# Fitting a nanobody to D-alanyl-D-alanine dipeptidase

How does a binder grip a surface where oily side chains lie among acidic ones? Covering hydrocarbon is favorable, but stripping water from a neighboring charge has a cost. That is the problem at this site on D-alanyl-D-alanine dipeptidase from the Terrabacteria group, which spans a helical face and nearby loops.

Target sequence: MILLSDKRIQEVKCIDNKERILSLRNKHEKILIDETRNQISSKSDLFCYARESVINKLIKATDYLPYGYKFLIKEAYRPLSRQKKSFEEAFEEYKKQYPMKNDNEIYDLTCQYVAPVKVAGHPTGGAIDITLLKDGIEVNMGTEFNDIPIEPENLTYLYSTYISNKVKENRKILISCMENVGFENYPTEWWHWSYGDCYFAFLNNRDAFYGPVAENEI

Starting nanobody sequence: EVQLVESGGGLVQPGGSLTLSCAASGFTVSDYWSAWYRQAPGKKRELVAGIRKDGRLYYMDSVKGRFTISRDNAKNSVYLQMNSLRAEDTAVYYCATLYLLGGGSYGRIPIWLWGQGTLVTVSS

Predicted complex (target, then binder):
Amino acid sequence: MILLSDKRIQEVKCIDNKERILSLRNKHEKILIDETRNQISSKSDLFCYARESVINKLIKATDYLPYGYKFLIKEAYRPLSRQKKSFEEAFEEYKKQYPMKNDNEIYDLTCQYVAPVKVAGHPTGGAIDITLLKDGIEVNMGTEFNDIPIEPENLTYLYSTYISNKVKENRKILISCMENVGFENYPTEWWHWSYGDCYFAFLNNRDAFYGPVAENEI
Amino acid sequence: EVQLVESGGGLVQPGGSLTLSCAASGFTVSDYWSAWYRQAPGKKRELVAGIRKDGRLYYMDSVKGRFTISRDNAKNSVYLQMNSLRAEDTAVYYCATLYLLGGGSYGRIPIWLWGQGTLVTVSS
């Protein structure tokens, strides 16, 4: 399993291609937005924005949904300033909790819960946090969105061996949709899928073509 | 301000029983994952039993059927009933909670809270 703390991902070259970032709202009847935002920490009104190619891929992914299913978007674009603040707050808190750990150990701990700014996908517009609706009701994915993995079960891991067969079937629907249009999953988060960011690029043996974008440039 | 305090350890003969207690203060223990871990000398700390917010239970294989984790919300406490104790159960037992700093909102910082530990010795 390859995590965002891996040095090889941090060494991925990124040259942002300047692709525009647009709203996911009203792009397809099968792509809905969780307007409550009660499961995300971002205050940005751009939370449902993504790169144009990401939007087009997601529209195409609707062709793989079984009858009665729709996508529900939890979060897409996250401002770089928000990502930085979240990482710094977690790093400083863990440093207080573990004063005998060196900065590298604290960094690795922090990356288990918060993506480091350099390689975070959401500030690029290339990543989306997504679940499924069936007949208007959120599908049981084995955890809530943004839940925390706890060993040994790690139920948020896409391929956790501790999830029920029914949950495996439900996750397989999302996997099929997203993989058939070229998204890559972050393996500790069943909901997190990206294209063009550093994590995607590493897995595909290429340079990243989506870099972080400031909120005021959108 | 948040704290976990264990009690109930001691010396017991093989086949005996002990009840470990963990009192939480400064937060509501039933809002989070709580667990008992143990560490024998020279060994890594290991998860013995856990209880999720929704009440779902976990037990390591070697203690299934012998140990019972429970929670008393009125006393804000977590318990480990240990029956049919064996020499290999000898360890320092720690209460732990995965506490979420920043209240109940998403974006909170998960922090492991640990008690100071209570020694259980199983010896004839």

Every structure and binding effect here is computed rather than measured. Residues are numbered sequentially along each chain, not by an antibody scheme. Each trial makes one substitution in the running best and is compared with it, and only improvements carry forward.

## CDR3 and the helical face

Trial 1 changes the binder's tyrosine 106 to glycine. The tyrosine only grazes target Ser41. Is removing its ring likely to strengthen binding?

Prediction: Yes, likely, and Gly106 joins the running best. It brushes target Ser41 and Arg82, while binder Ser105 gains packing against target Arg82 and Lys85 and a backbone hydrogen bond to Glu89. Small, flexible glycine may let its neighbor settle against the helix.

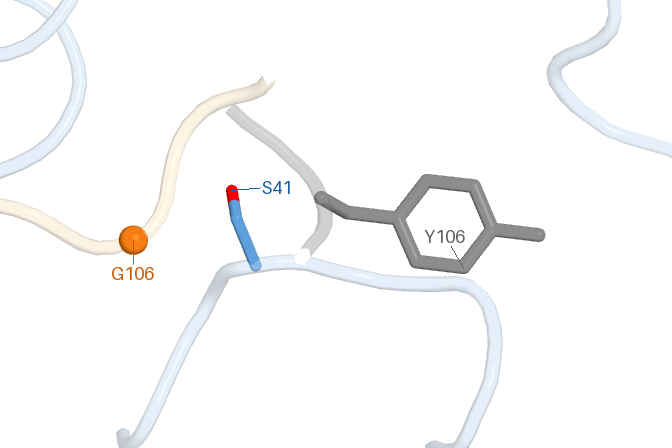
Tyrosine 106 (gray, overlaid on the new pose) to glycine (orange), with target Ser41 in blue. Only one of the repeated predictions is pictured each time, with dashes for its possible hydrogen bonds; the text follows the consensus of the predictions, so the two can differ.

Binder Ile109 rests against target Glu89, Ala90, Glu93 and Tyr94. Is trial 2, isoleucine 109 to leucine, an upgrade?

Prediction: No, a downgrade, so Ile109 stays. Leucine loses Glu89 but keeps the other contacts. Since these side chains are isomers, the position of the branch probably matters to the fit.

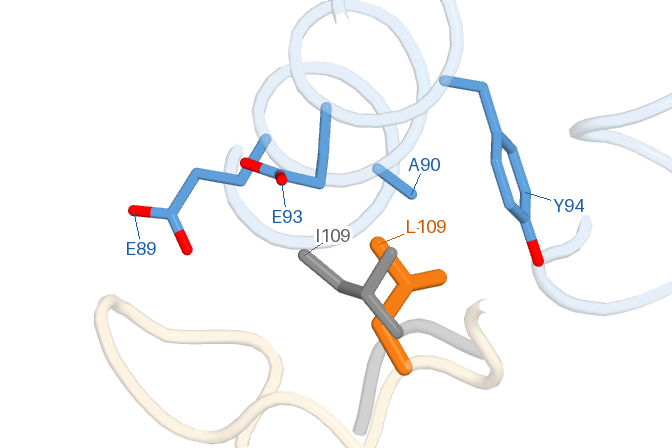
Isoleucine 109 to leucine, with target Glu89, Ala90, Glu93 and Tyr94.

Trial 3 changes glycine 106 to leucine, where the binder skims target Ser41 and Arg82. Does this improve, impair or maintain binding?

Prediction: It likely impairs binding. Leucine reaches target Ser86, but target Glu89 loses a hydrogen bond from binder Ser105 and packing from binder Ile109. A side chain here may unseat its neighbors.

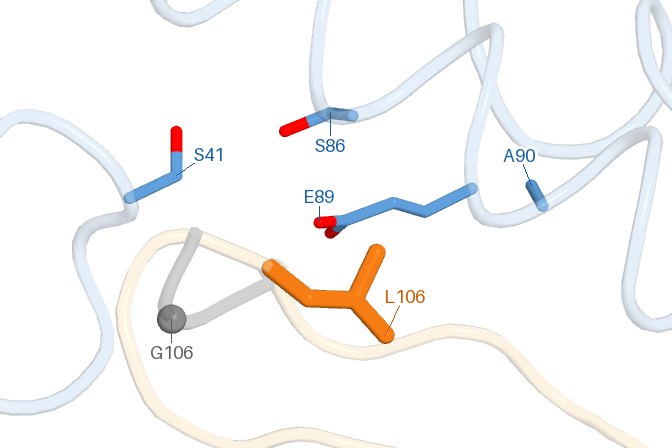
Glycine 106 to leucine, with target Ser41, Ser86, Glu89 and Ala90.

Binder Trp112 makes glancing contact with target Tyr113. Is trial 4, tryptophan 112 to tyrosine, harmful or helpful to the complex?

Prediction: Harmful. Tyrosine finds no lasting target contact, and binder Ser105 stops packing against target Arg82. The larger ring may help support the shape of CDR3.

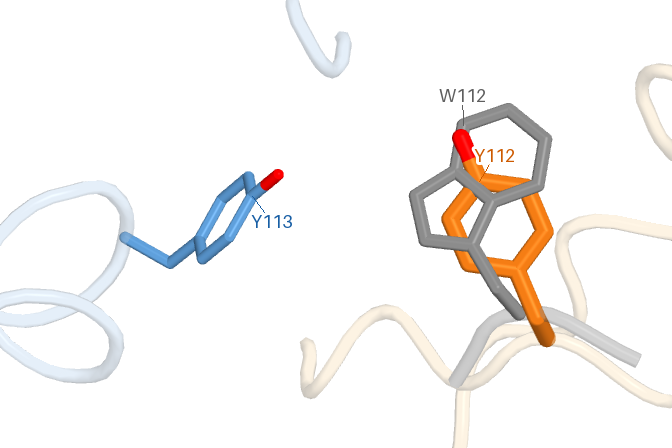
Tryptophan 112 to tyrosine, with target Tyr113.

## The early stretch of CDR3

Trial 5 changes tyrosine 99 to phenylalanine, removing a hydroxyl from a binder residue with no persistent target contact. Is that likely to strengthen binding?

Prediction: No, it probably weakens it. Phenylalanine also stays off the target, but the pose shifts: binder Leu98 loses target Ile148, and binder Ser105 loses its packing and backbone hydrogen bond with target Arg82. The hydroxyl may brace the loop internally.

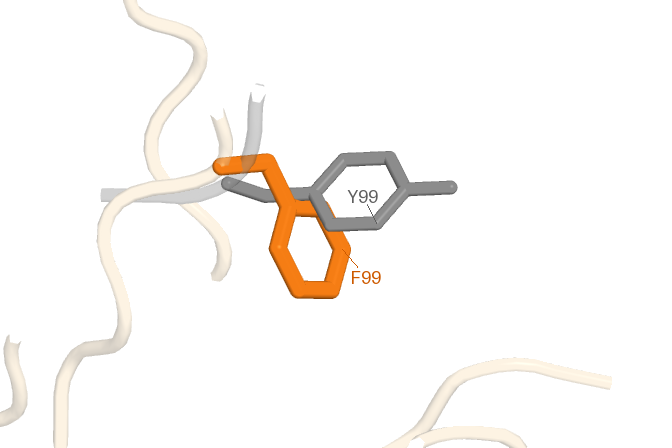
Tyrosine 99 to phenylalanine, with no target residue near enough to draw.

Binder Gly102 likewise has no regular partner on the target. Is trial 6, glycine 102 to glutamate, an upgrade?

Prediction: Yes, an upgrade, and Glu102 enters the running best. It makes no consistent target contact, and binder Ser105 loses its packing against target Arg82. The contacts do not explain this gain.

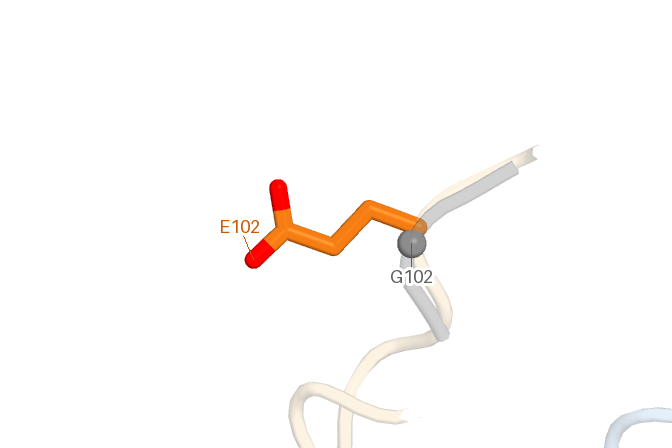
Glycine 102 to glutamate, with no target residue within drawing range.

## CDR2 and the acidic loop

Binder Tyr58 lies against target Pro152 and Glu153. Does trial 7, tyrosine 58 to arginine, improve, impair or maintain binding?

Prediction: It likely impairs binding severely. Arginine packs against target Glu153 and forms a salt bridge with it, but gives up Pro152. Binder Arg108 also loses its hydrogen bond to target Asn146. The new charge pair apparently cannot replace nonpolar contact with the proline.

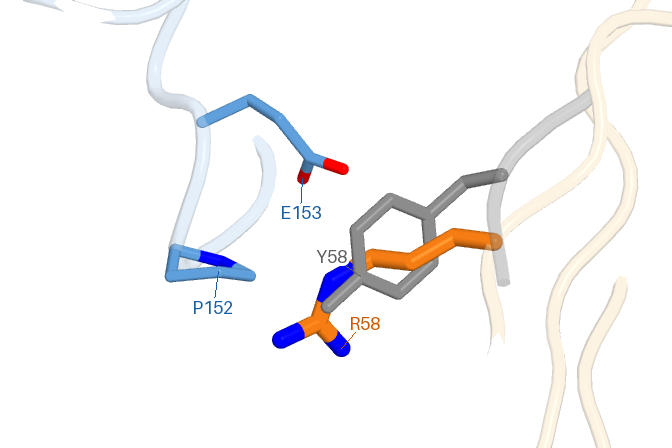
Tyrosine 58 to arginine, with target Pro152 and Glu153.

## The middle of CDR3

Binder Gly107 scarcely meets target Ser41. Is trial 8, glycine 107 to glutamine, harmful or helpful?

Prediction: Neither; it is roughly neutral, so Gly107 stays. Glutamine packs against target Ser86 and hydrogen-bonds to its backbone and to target Glu89. These gains may only repay the cost of shedding water and losing flexibility.

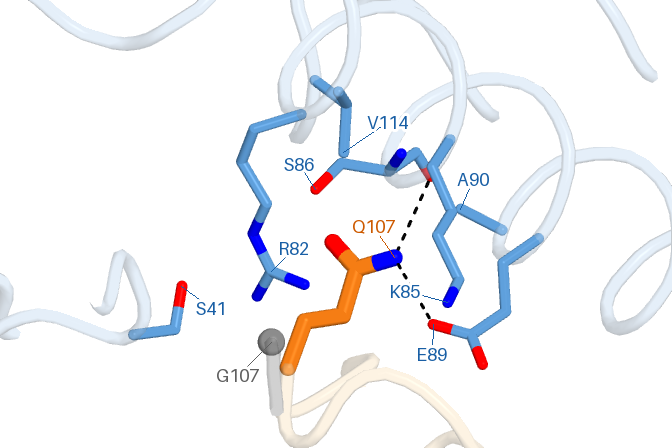
Glycine 107 to glutamine, with target residues including Ser41, Ser86 and Glu89.

Binder Arg108 donates a hydrogen bond to the backbone of target Asn146. Is trial 9, arginine 108 to isoleucine, likely to strengthen binding?

Prediction: No, it is probably neutral, and Arg108 remains. Isoleucine holds no stable contact with the target, which suggests that the lost bond contributes little.

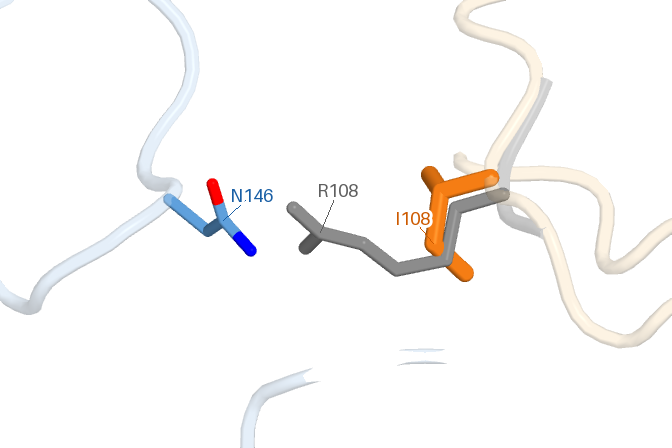
Arginine 108 to isoleucine, with target Asn146.

Trial 10 changes the binder's glycine 106 to glutamine. The glycine now brushes only target Ser41. Is this an upgrade?

Prediction: No, a large downgrade. Gln106 makes a backbone hydrogen bond to target Ser41 and packs against target Arg82, Lys85 and Ser86. Binder Arg52 gains a salt bridge to target Asp147, while binder Arg108 loses its bond to target Asn146. The added contacts may come at the price of a strained loop.

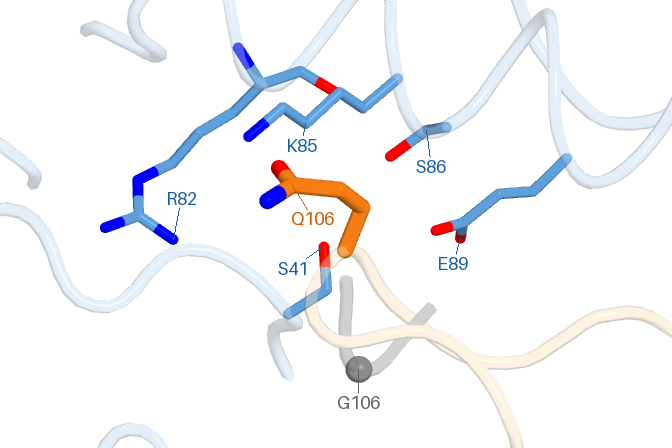
Glycine 106 to glutamine, with target Ser41, Arg82, Lys85, Ser86 and Glu89.

Trial 11 repeats glycine 106 to leucine beside target Ser41, now with binder Glu102 present. Does it improve, impair or maintain binding?

Prediction: It likely impairs binding again. Leucine contacts target Arg78 and Ser86, with a backbone hydrogen bond to the latter, and binder Ser105 also meets Ser86. Glycine outranks tyrosine, glutamine and leucine here, perhaps because the loop needs its backbone freedom.

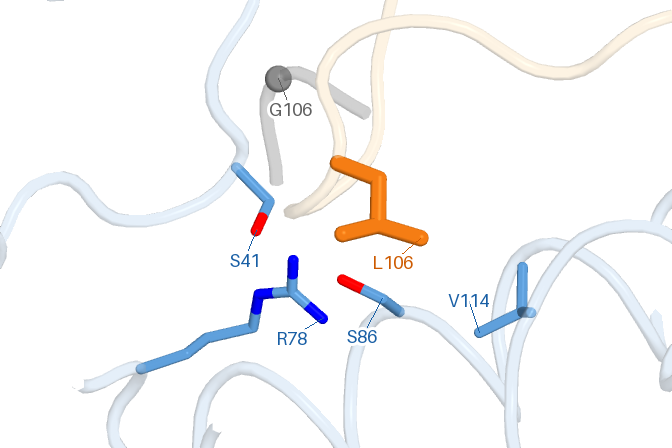
Glycine 106 to leucine, the old binder overlaid on the new pose, with target Ser41, Arg78, Ser86 and Val114.

## Across CDR2 and CDR3

Trial 12 changes tyrosine 58 to leucine, replacing the binder ring that covers target Pro152 and Glu153. Is this harmful or helpful?

Prediction: Neither; it is about even, and Tyr58 stays. Leucine preserves both contacts, although the bond from binder Arg108 to target Asn146 disappears. Set beside the arginine result, this suggests that position 58 needs nonpolar packing on Pro152, with or without a ring.

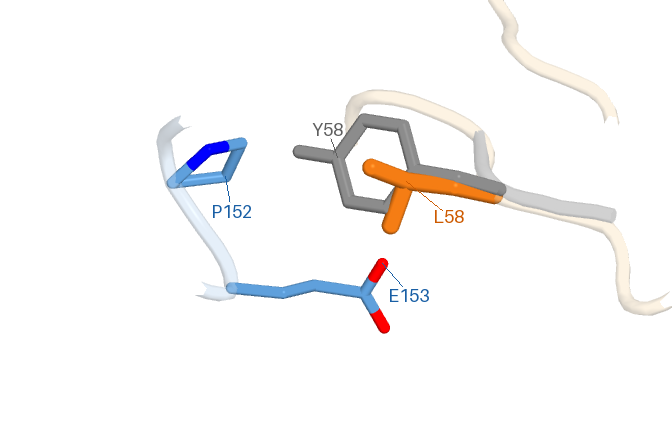
Tyrosine 58 to leucine, with target Pro152 and Glu153.

Trial 13 changes glycine 107 to tyrosine, where the binder lightly touches target Ser41. Is stronger binding likely?

Prediction: No, probably no change, so glycine remains. Tyrosine lies against target Ser86 and Val114 and hydrogen-bonds to the backbone of target Tyr113. Binder Ser105 gains a hydrogen bond to target Ser86, while binder Arg108 loses its bond to target Asn146. Position 107 seems to tolerate bulk without profiting from it.

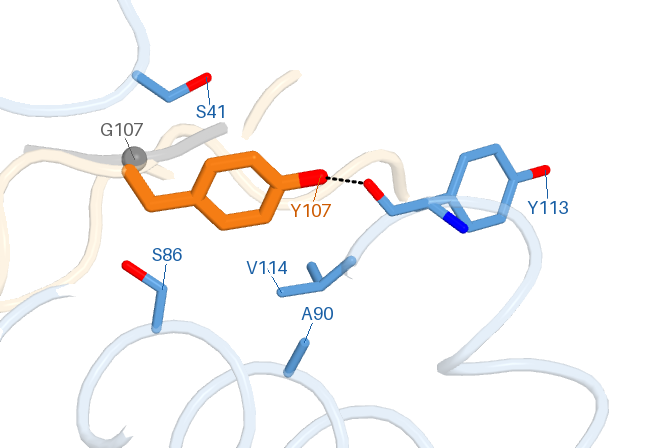
Glycine 107 to tyrosine, with target residues including Ser86, Tyr113 and Val114.

Binder Ile111 nestles against target Glu93, Tyr94 and Gln97. Is trial 14, isoleucine 111 to asparagine, an upgrade?

Prediction: No, a steep downgrade. The modelled complex is too uncertain to show new contacts. Even polar helix residues offer hydrocarbon surfaces, which a small amide probably covers poorly.

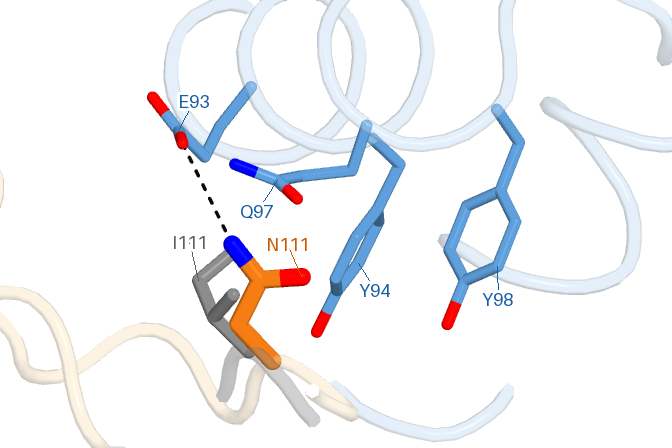
Isoleucine 111 to asparagine, with target Glu93, Tyr94, Gln97 and Tyr98.

Binder Arg52 forms a salt bridge with target Glu153 and leans on target Leu155. Does trial 15, arginine 52 to tyrosine, improve, impair or maintain binding?

Prediction: It likely improves binding greatly, and Tyr52 joins the running best. Tyrosine packs against target Ile150 and Leu155 and hydrogen-bonds to Glu153, while binder Arg56 gains contact with Leu155. The ring plausibly suits the oily patch while the hydroxyl satisfies the acid beside it.

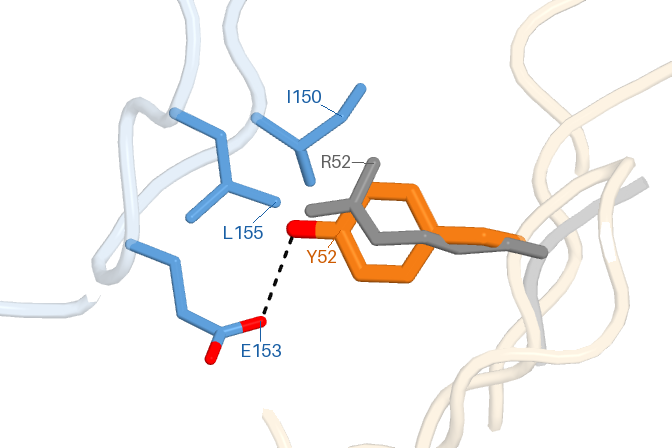
Arginine 52 to tyrosine, with target Ile150, Glu153 and Leu155.

Binder Pro110 sits against target Tyr113 and Ile148, and its backbone hydrogen-bonds to target Tyr94. Is trial 16, proline 110 to glutamate, harmful or helpful?

Prediction: Very harmful. The binder can no longer be placed reliably. Glutamate probably brings charge into a nonpolar spot while removing proline's rigidity.

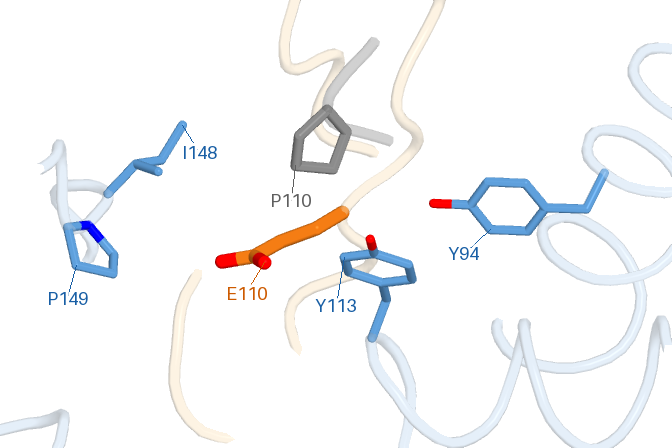
Proline 110 to glutamate, with target Tyr94, Tyr113, Ile148 and Pro149.

## The whole interface

The overall best design carries tyrosine 106 to glycine, glycine 102 to glutamate and arginine 52 to tyrosine. It is predicted to be far better than the start, with a confidently modelled interface.

Final sequence: EVQLVESGGGLVQPGGSLTLSCAASGFTVSDYWSAWYRQAPGKKRELVAGIYKDGRLYYMDSVKGRFTISRDNAKNSVYLQMNSLRAEDTAVYYCATLYLLEGGSGGRIPIWLWGQGTLVTVSS

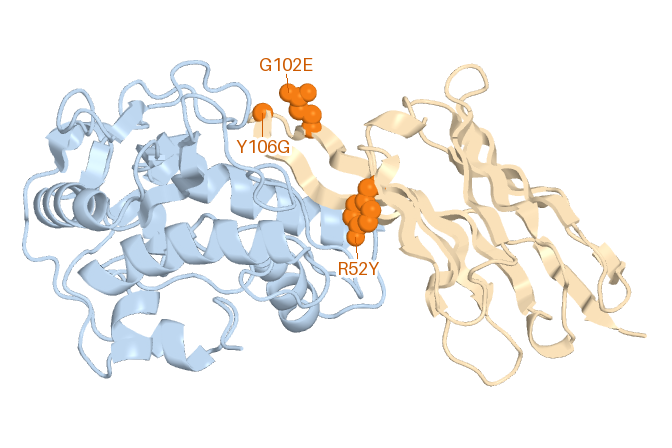
The final complex, target pale blue and binder pale orange, with side chains that differ from the start as orange spheres.

At the target's acidic loop, the predictions favor nonpolar cover with polar partners alongside. Binder Trp33, Leu98 and Tyr52 gather around target Ile150, while binder Tyr52 and Arg56 engage target Glu153. Binder position 58 accepts tyrosine or leucine against target Pro152.

Along the helical face, they favor binder Ile109, Pro110 and Ile111 for close packing, Ser105 for hydrogen bonds to target Arg82 and Glu89, and glycine at 106. Binder Tyr99, Glu102 and Trp112 are preferred despite little direct contact, and positions 107 and 108 tolerate the substitutions tried.

The predictions argue against bulk at 106, polar replacements at 110 or 111, and giving up nonpolar packing at 52 or 58 for a salt bridge.